The target is a bacterial DinB-like domain-containing protein.

Target sequence: MFSVARDWNPKQKRLKNIILNEDKFNETIELIQDLHSMVHSHDVYGRNIPTLEDELWEGLDKKTFVTMPTKEDVTIAWNIWHITRIEDLTVNILIADEIQEFKRQNWPARLNIEVSDTGNAMSDDEIISLSEKINMEELREYRKAVGKRTREVILKLKPDDFKKKVQKTRLNRILDEGGVLDVEDSKWLLDFWGKKNIAGLILMPITRHQVVHLNDSLKLKKKCSRLI

Starting nanobody, numbered sequentially along the chain: QVQLVESGGGMVQPGGSLRLSCAASGFTFSDYMMSWVRRAPGKGPEWVSVITRKSFDTSYADSVEGRFTISRDNAKNTLYLQMNSLKPEDTALYYCARTSSFGSLDGVDYWGQGTQVTVSS

In silico complex, binder last:
């Protein structure tokens, strides 16, 4: 059974300690890949051991995927959408300055959705609507595609990249391309990203943020089994 | 009109735990991100933790991550900070704050009076 304290936290702490030390670049890349592999399907890195992502999807039916157990919760669908959109925007726009994956393969139509933002400003009704409408199998495929793009970007990083700050023009692209909404409860992401260097993006949005939401989703999966 | 009232501070030995509460009034609590800020003796304010309006996302200062947990109950208009494994360097006046910024002091517009946390042998 995956444990944040046992399996994640020691590696995250090591990564934070060495990520800005150019002499440790090879170990840094290995740690980034190791942590990133834990939050994606085993297929993304070719692992032969199930990941946290694989555990979440195992035996996950549509009813569980869309259920908001209490008004204090979200849905598994929203959690997966949220972390995948943030990874896509962070890696492909902010780090790589490339076309986001969401724009490459007709994902809005495949996913059966009309939204493009991270979901931070969604009401409970909007979360439920997203969850019911989104194509579950295509969301899994979108997530794999984003994970594979991130792996490629990680392999292209150079030792001096980690200290580089997020560029304002790339933040503007996120807003213009519908990654965040022009409302207060969404726009704070631009300020958050804008205060980071590449190391900060790797340490939080690309890694730790995802493990938090996947672990919450596993808790939701258990809560939904109790409601039945 | 906006009021933020902190409670739950006190004296505790290293390794101990405390739970801080913040009662909010005078605004629609569920519409705002909320933050904890602390001021150690002889130091300026330090951001501690932030939580989004529906608890979608949280973030913590490096010095407290893994030990502190921010949470909120929007039905009770209350913000919480669970502090575990407390250290002498956590000694500070702890403020509840309303904010528009995730992970900094830049967007704080209202502060409470603070509640004192003292960690000593």

All structures and effects on binding described here are computed predictions, not measurements.

Q: What happens to binding with F102L, which replaces a CDR3 phenylalanine resting against the target's W188 and F192?

A: Predicted binding gets much weaker, so F102 stays. The variant has no reliable pose, but leucine probably cannot match a flat ring against these aromatic neighbours.

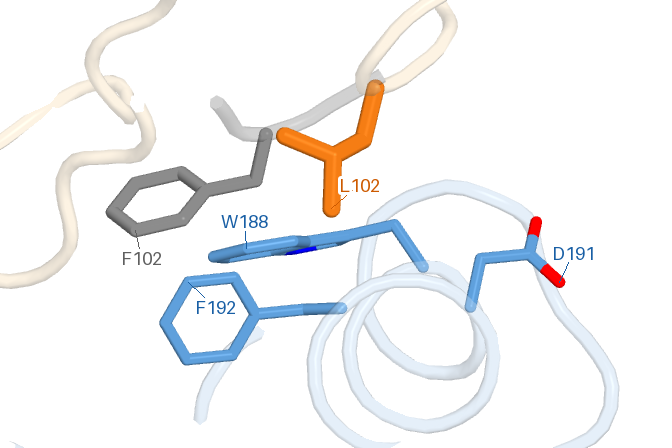
F102L near target W188 and F192, with the old side chain in gray, the new one in orange and target residues in blue. Dashes in these pictures mark polar contacts in a single prediction; the text goes by what most predictions agree on, which may be fewer bonds.

Q: M33, in the binder's CDR1, also leans on target W188. Does M33F weaken or strengthen the association?

A: It weakens the modelled association and is dropped. The new contacts are uncertain, though a rigid ring may fit poorly where methionine can bend.

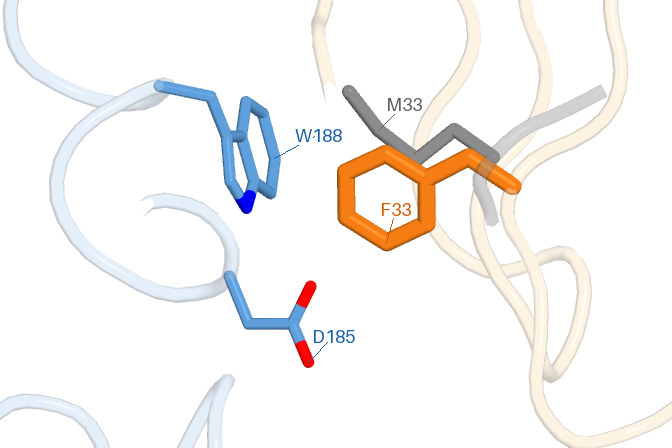
M33F beside target D185 and W188.

Q: Suppose we introduce D57Y and S104R together. D57, in CDR2, hydrogen-bonds to the target's H82, N120, H209 and H213, and S104, in CDR3, to its K195. What happens?

A: Computed binding decreases sharply, with no dependable pose, and neither substitution is kept. Tyrosine could break the polar network and arginine could repel K195, but this trial cannot separate their effects.

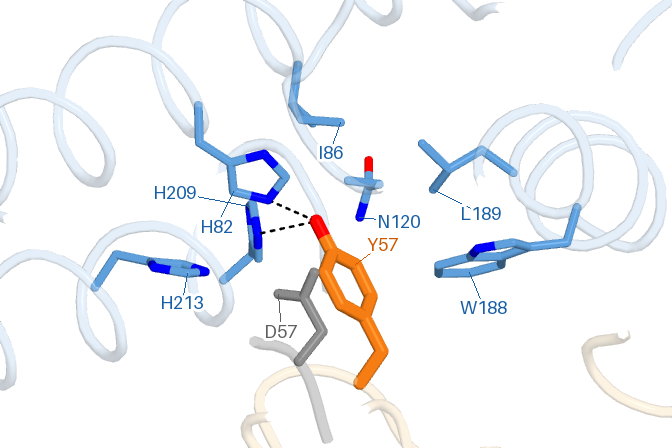
D57Y among target H82, N120, H209 and H213.

Q: S100V and S101Y replace CDR3 serines that only graze the target, S100 at E184 and W188, and S101 at D191 and K195. Better, worse or a tie?

A: Worse, by prediction, so both serines stay. The variant cannot be placed with confidence. Added bulk at either position may crowd the interface or reshape the loop.

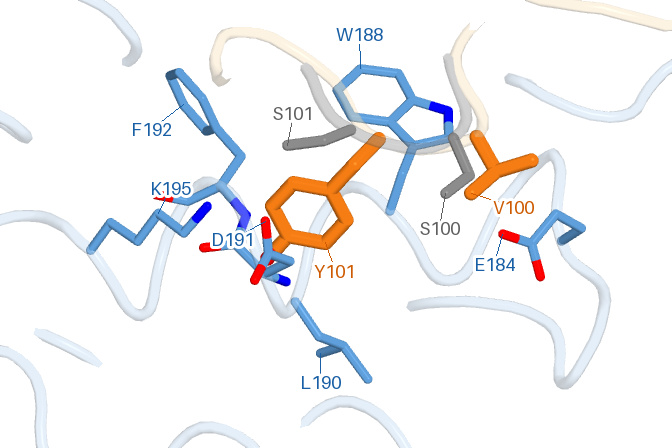
S100V and S101Y laid onto the earlier design's pose, near target E184, W188, D191 and K195.

Q: F102Y adds a hydroxyl to the binder ring that touches target W188 and F192. Does it disrupt the association?

A: Yes, the predicted association suffers, and F102 is retained. No trustworthy pose shows why, but the hydroxyl may be awkward to accommodate in this hydrophobic patch.

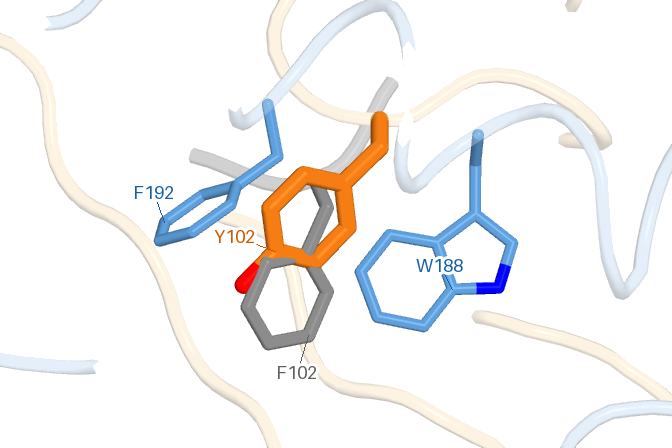
F102Y beside target W188 and F192.

Q: Does M33V, shortening the binder side chain that meets target W188, give the target a stronger partner than the best design so far?

A: No, it is expected to be a much weaker one, and its pose is unresolved. Valine may fall short of W188. Since phenylalanine also loses, methionine seems to offer a useful mix of reach and flexibility, and it stays.

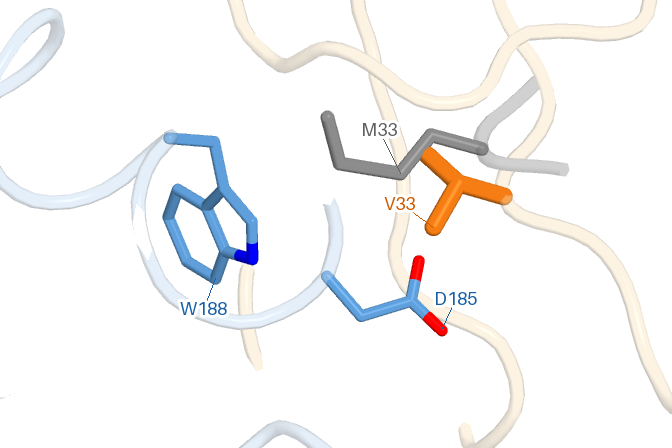
M33V near target D185 and W188.

Q: T52, in CDR2, sits against target W188 as well. What happens if we go with T52F?

A: Modelled binding gets far weaker, so T52 remains. There is no reliable structure to inspect, but a phenyl ring is plausibly too large for the space threonine occupies.

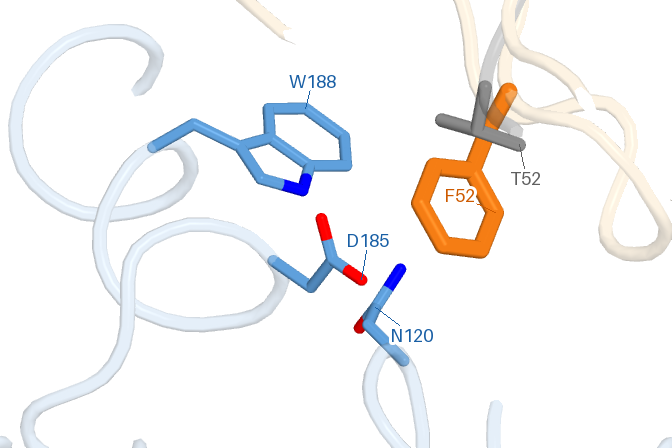
T52F with target N120, D185 and W188.

Q: R53G comes paired with F102M. R53, in CDR2, hydrogen-bonds to the backbone of target A121 and forms a salt bridge with target D185, while F102 contacts target W188 and F192. Does the pair weaken or strengthen the association?

A: It greatly weakens the predicted association, leaves the pose uncertain and is discarded. Loss of the ring at 102 would fit the F102L result, though glycine might also loosen CDR2.

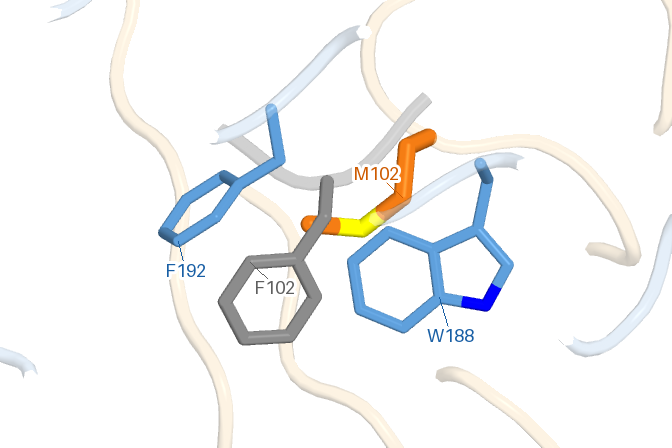
F102M beside target W188 and F192.

Q: Say we introduce R53P and S104Y, replacing the arginine that engages target A121 and D185 and the serine that hydrogen-bonds to target K195. What happens to binding?

A: Predicted binding increases, making this the best design so far. P53 rests against D185, and Y104 lies along the target's F192 and K195. The binder's K54 also switches its salt bridge from target D124 to D185. Proline may steady CDR2 and tyrosine may add useful packing, but neither can be credited alone.

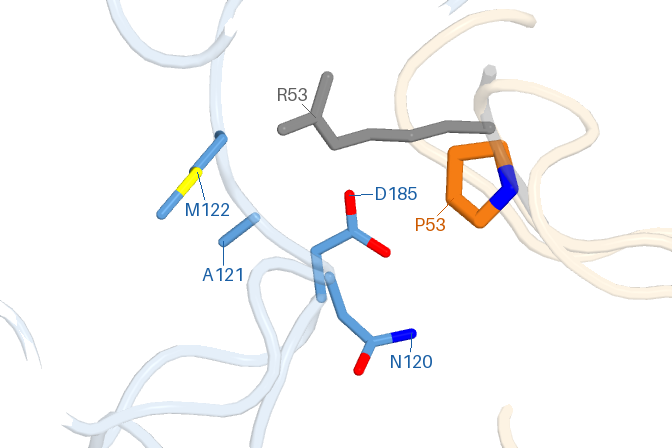
R53P near target A121, M122 and D185.

Q: Y104D puts an aspartate in place of the binder tyrosine lying against target F192 and K195. Better, worse or a tie?

A: Better in the prediction, and it is carried forward. D104 forms a salt bridge with K195. That charge pairing apparently outweighs losing both the tyrosine's packing and a hydrogen bond from binder S101 to target D191.

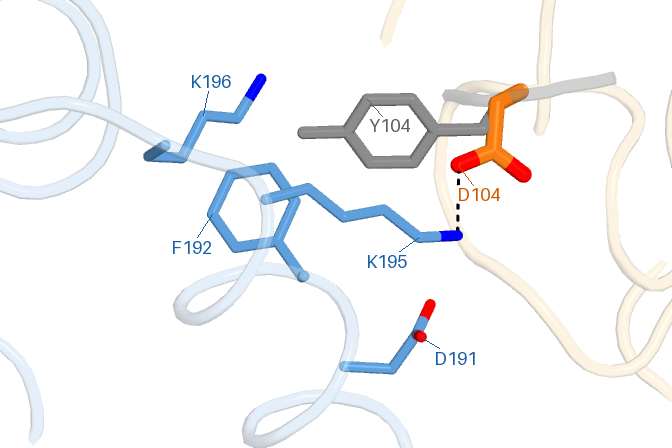
Y104D with target D191, F192, K195 and K196.

Q: In this updated design, binder F102 still contacts target W188 and F192. Does F102L disrupt the association here?

A: Yes, the computed association is badly disrupted, again without a credible pose. F102 stays, and the changes at 53 and 104 do not appear to ease the need for its ring.

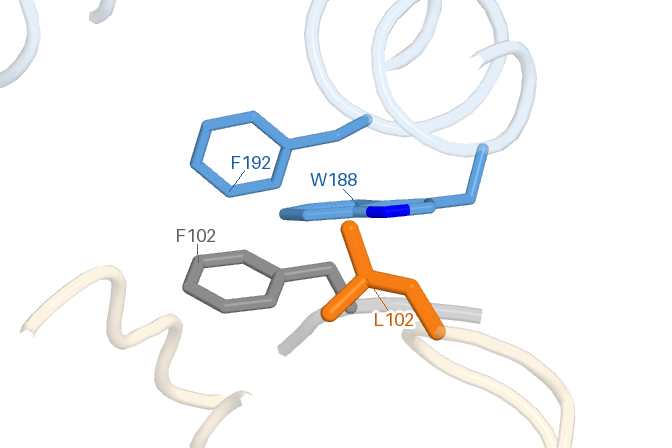
F102L in the updated design, near target W188 and F192.

Q: Does D104L, replacing the aspartate paired with target K195, give the target a stronger partner than the best design so far?

A: No, a far weaker one is predicted, so D104 is kept. Leucine still touches K195 but cannot form the salt bridge, suggesting that charge is worth more here than simple contact.

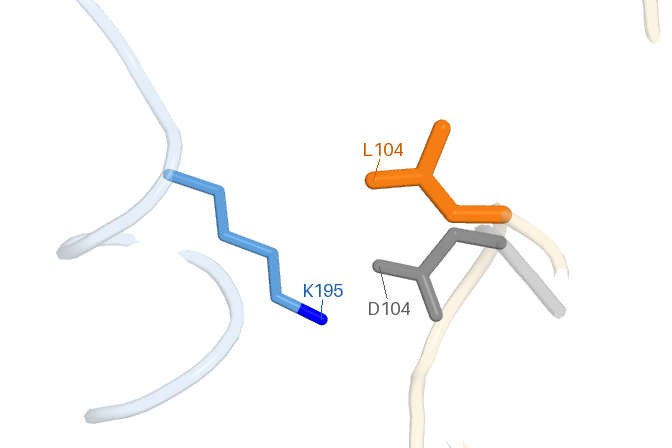
D104L beside target K195.

Q: F56, in CDR2, nestles among the target's V74, W78, N120 and I127. What happens to binding with F56H?

A: Modelled binding improves, and H56 joins the best design so far. Histidine gives up V74 and I127 but stays against W78 and hydrogen-bonds to the backbone of N120. A polar ring seems well suited to a site offering both an aromatic surface and an available backbone group.

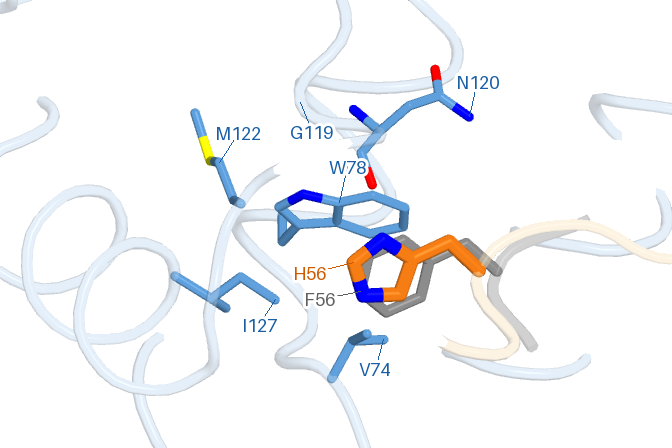
F56H among target V74, W78, N120 and I127.

Q: H56Q replaces that histidine, which touches target W78 and bonds to the N120 backbone. Does it weaken or strengthen the association?

A: It weakens the predicted association severely, so H56 remains. Glutamine keeps contact with W78 but misses the hydrogen bond. Binder P53 also loses its packing against target D185, as does binder K54 against target M122. The rigid ring may therefore help seat the surrounding loop.

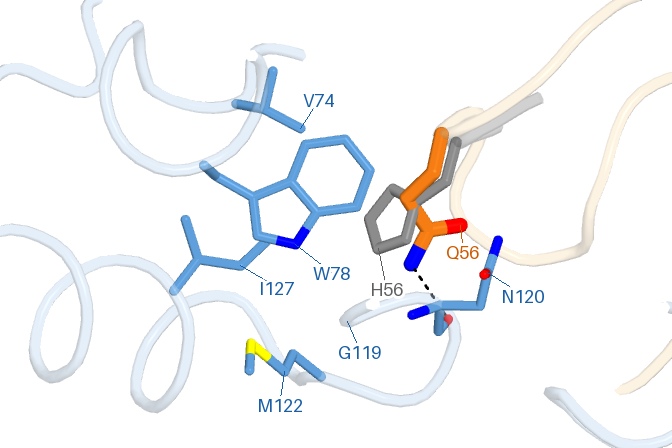
H56Q near target W78, N120 and M122.

Q: Suppose we introduce H56M at the same spot, where histidine meets target W78 and N120. What happens to binding?

A: Expected binding decreases, and histidine is retained. Methionine contacts the target's V74, W78 and N120, but its hydrophobic packing does not seem to make up for the lost ring and hydrogen bond.

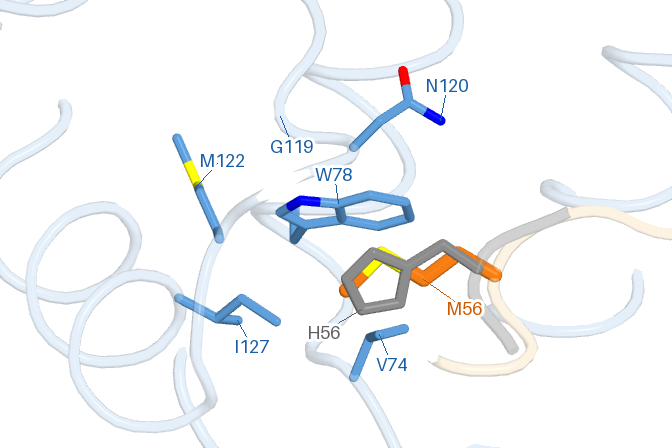
H56M with target V74, W78 and N120.

Q: D57R replaces the binder aspartate that hydrogen-bonds to the target's H82, N120, H209 and H213 and rests against its W188. Better, worse or a tie?

A: Far worse, by prediction, so D57 stays. No convincing pose emerges. A long, positive arginine probably cannot fit the polar network around a compact carboxylate, a reading consistent with the earlier trial containing D57Y.

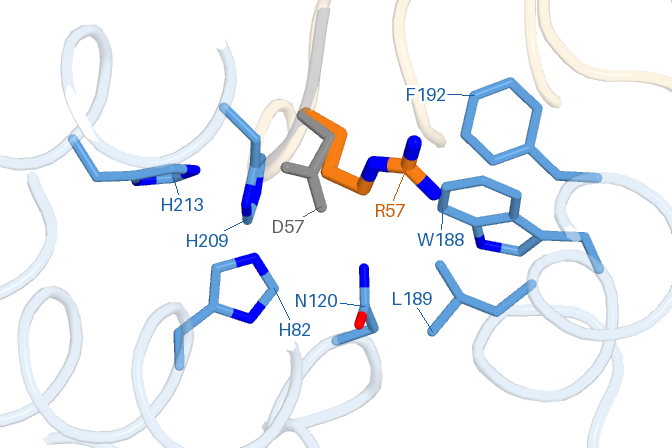
D57R laid onto the earlier design's pose, among target H82, N120, W188, H209 and H213.

The best design overall carries R53P, F56H and S104D. Its predicted binding is far better than that of the starting nanobody, and its interface is modelled with moderate confidence.

Final sequence: QVQLVESGGGMVQPGGSLRLSCAASGFTFSDYMMSWVRRAPGKGPEWVSVITPKSHDTSYADSVEGRFTISRDNAKNTLYLQMNSLKPEDTALYYCARTSSFGDLDGVDYWGQGTQVTVSS

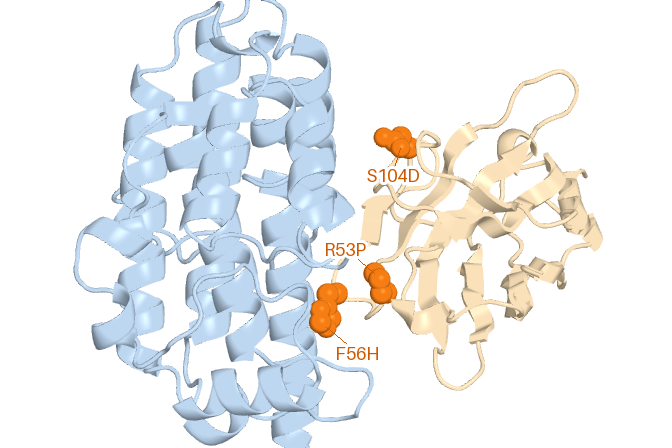
The final complex, with the target in pale blue, the binder in pale orange and the side chains that differ from the start as orange spheres.

Against this target, the predictions favor a close fit around its W188 and F192, supplied by the binder's phenylalanine at 102, flexible methionine at 33 and compact threonine at 52. In CDR2, they favor aspartate at 57 for the target's H82, N120, H209 and H213, and histidine at 56 for its W78 and N120 backbone. Binder P53 and K54 meet target D185, although the proline's own contribution is never isolated.

The target's basic residues are best met with acidic ones. Aspartate is the preferred residue of those tried at binder position 104, where it joins D106 in pairing with target K195. In the framework, D62 pairs with target K16 and R208, and E65 with R208, though no trial tests D62, E65 or D106.

The predictions argue against leucine or tyrosine at 102, valine or phenylalanine at 33, a large ring at 52, and enlarging 100 and 101 together. They also disfavor glutamine or methionine at 56, arginine at 57, and trading the acid at 104 for a hydrophobic side chain.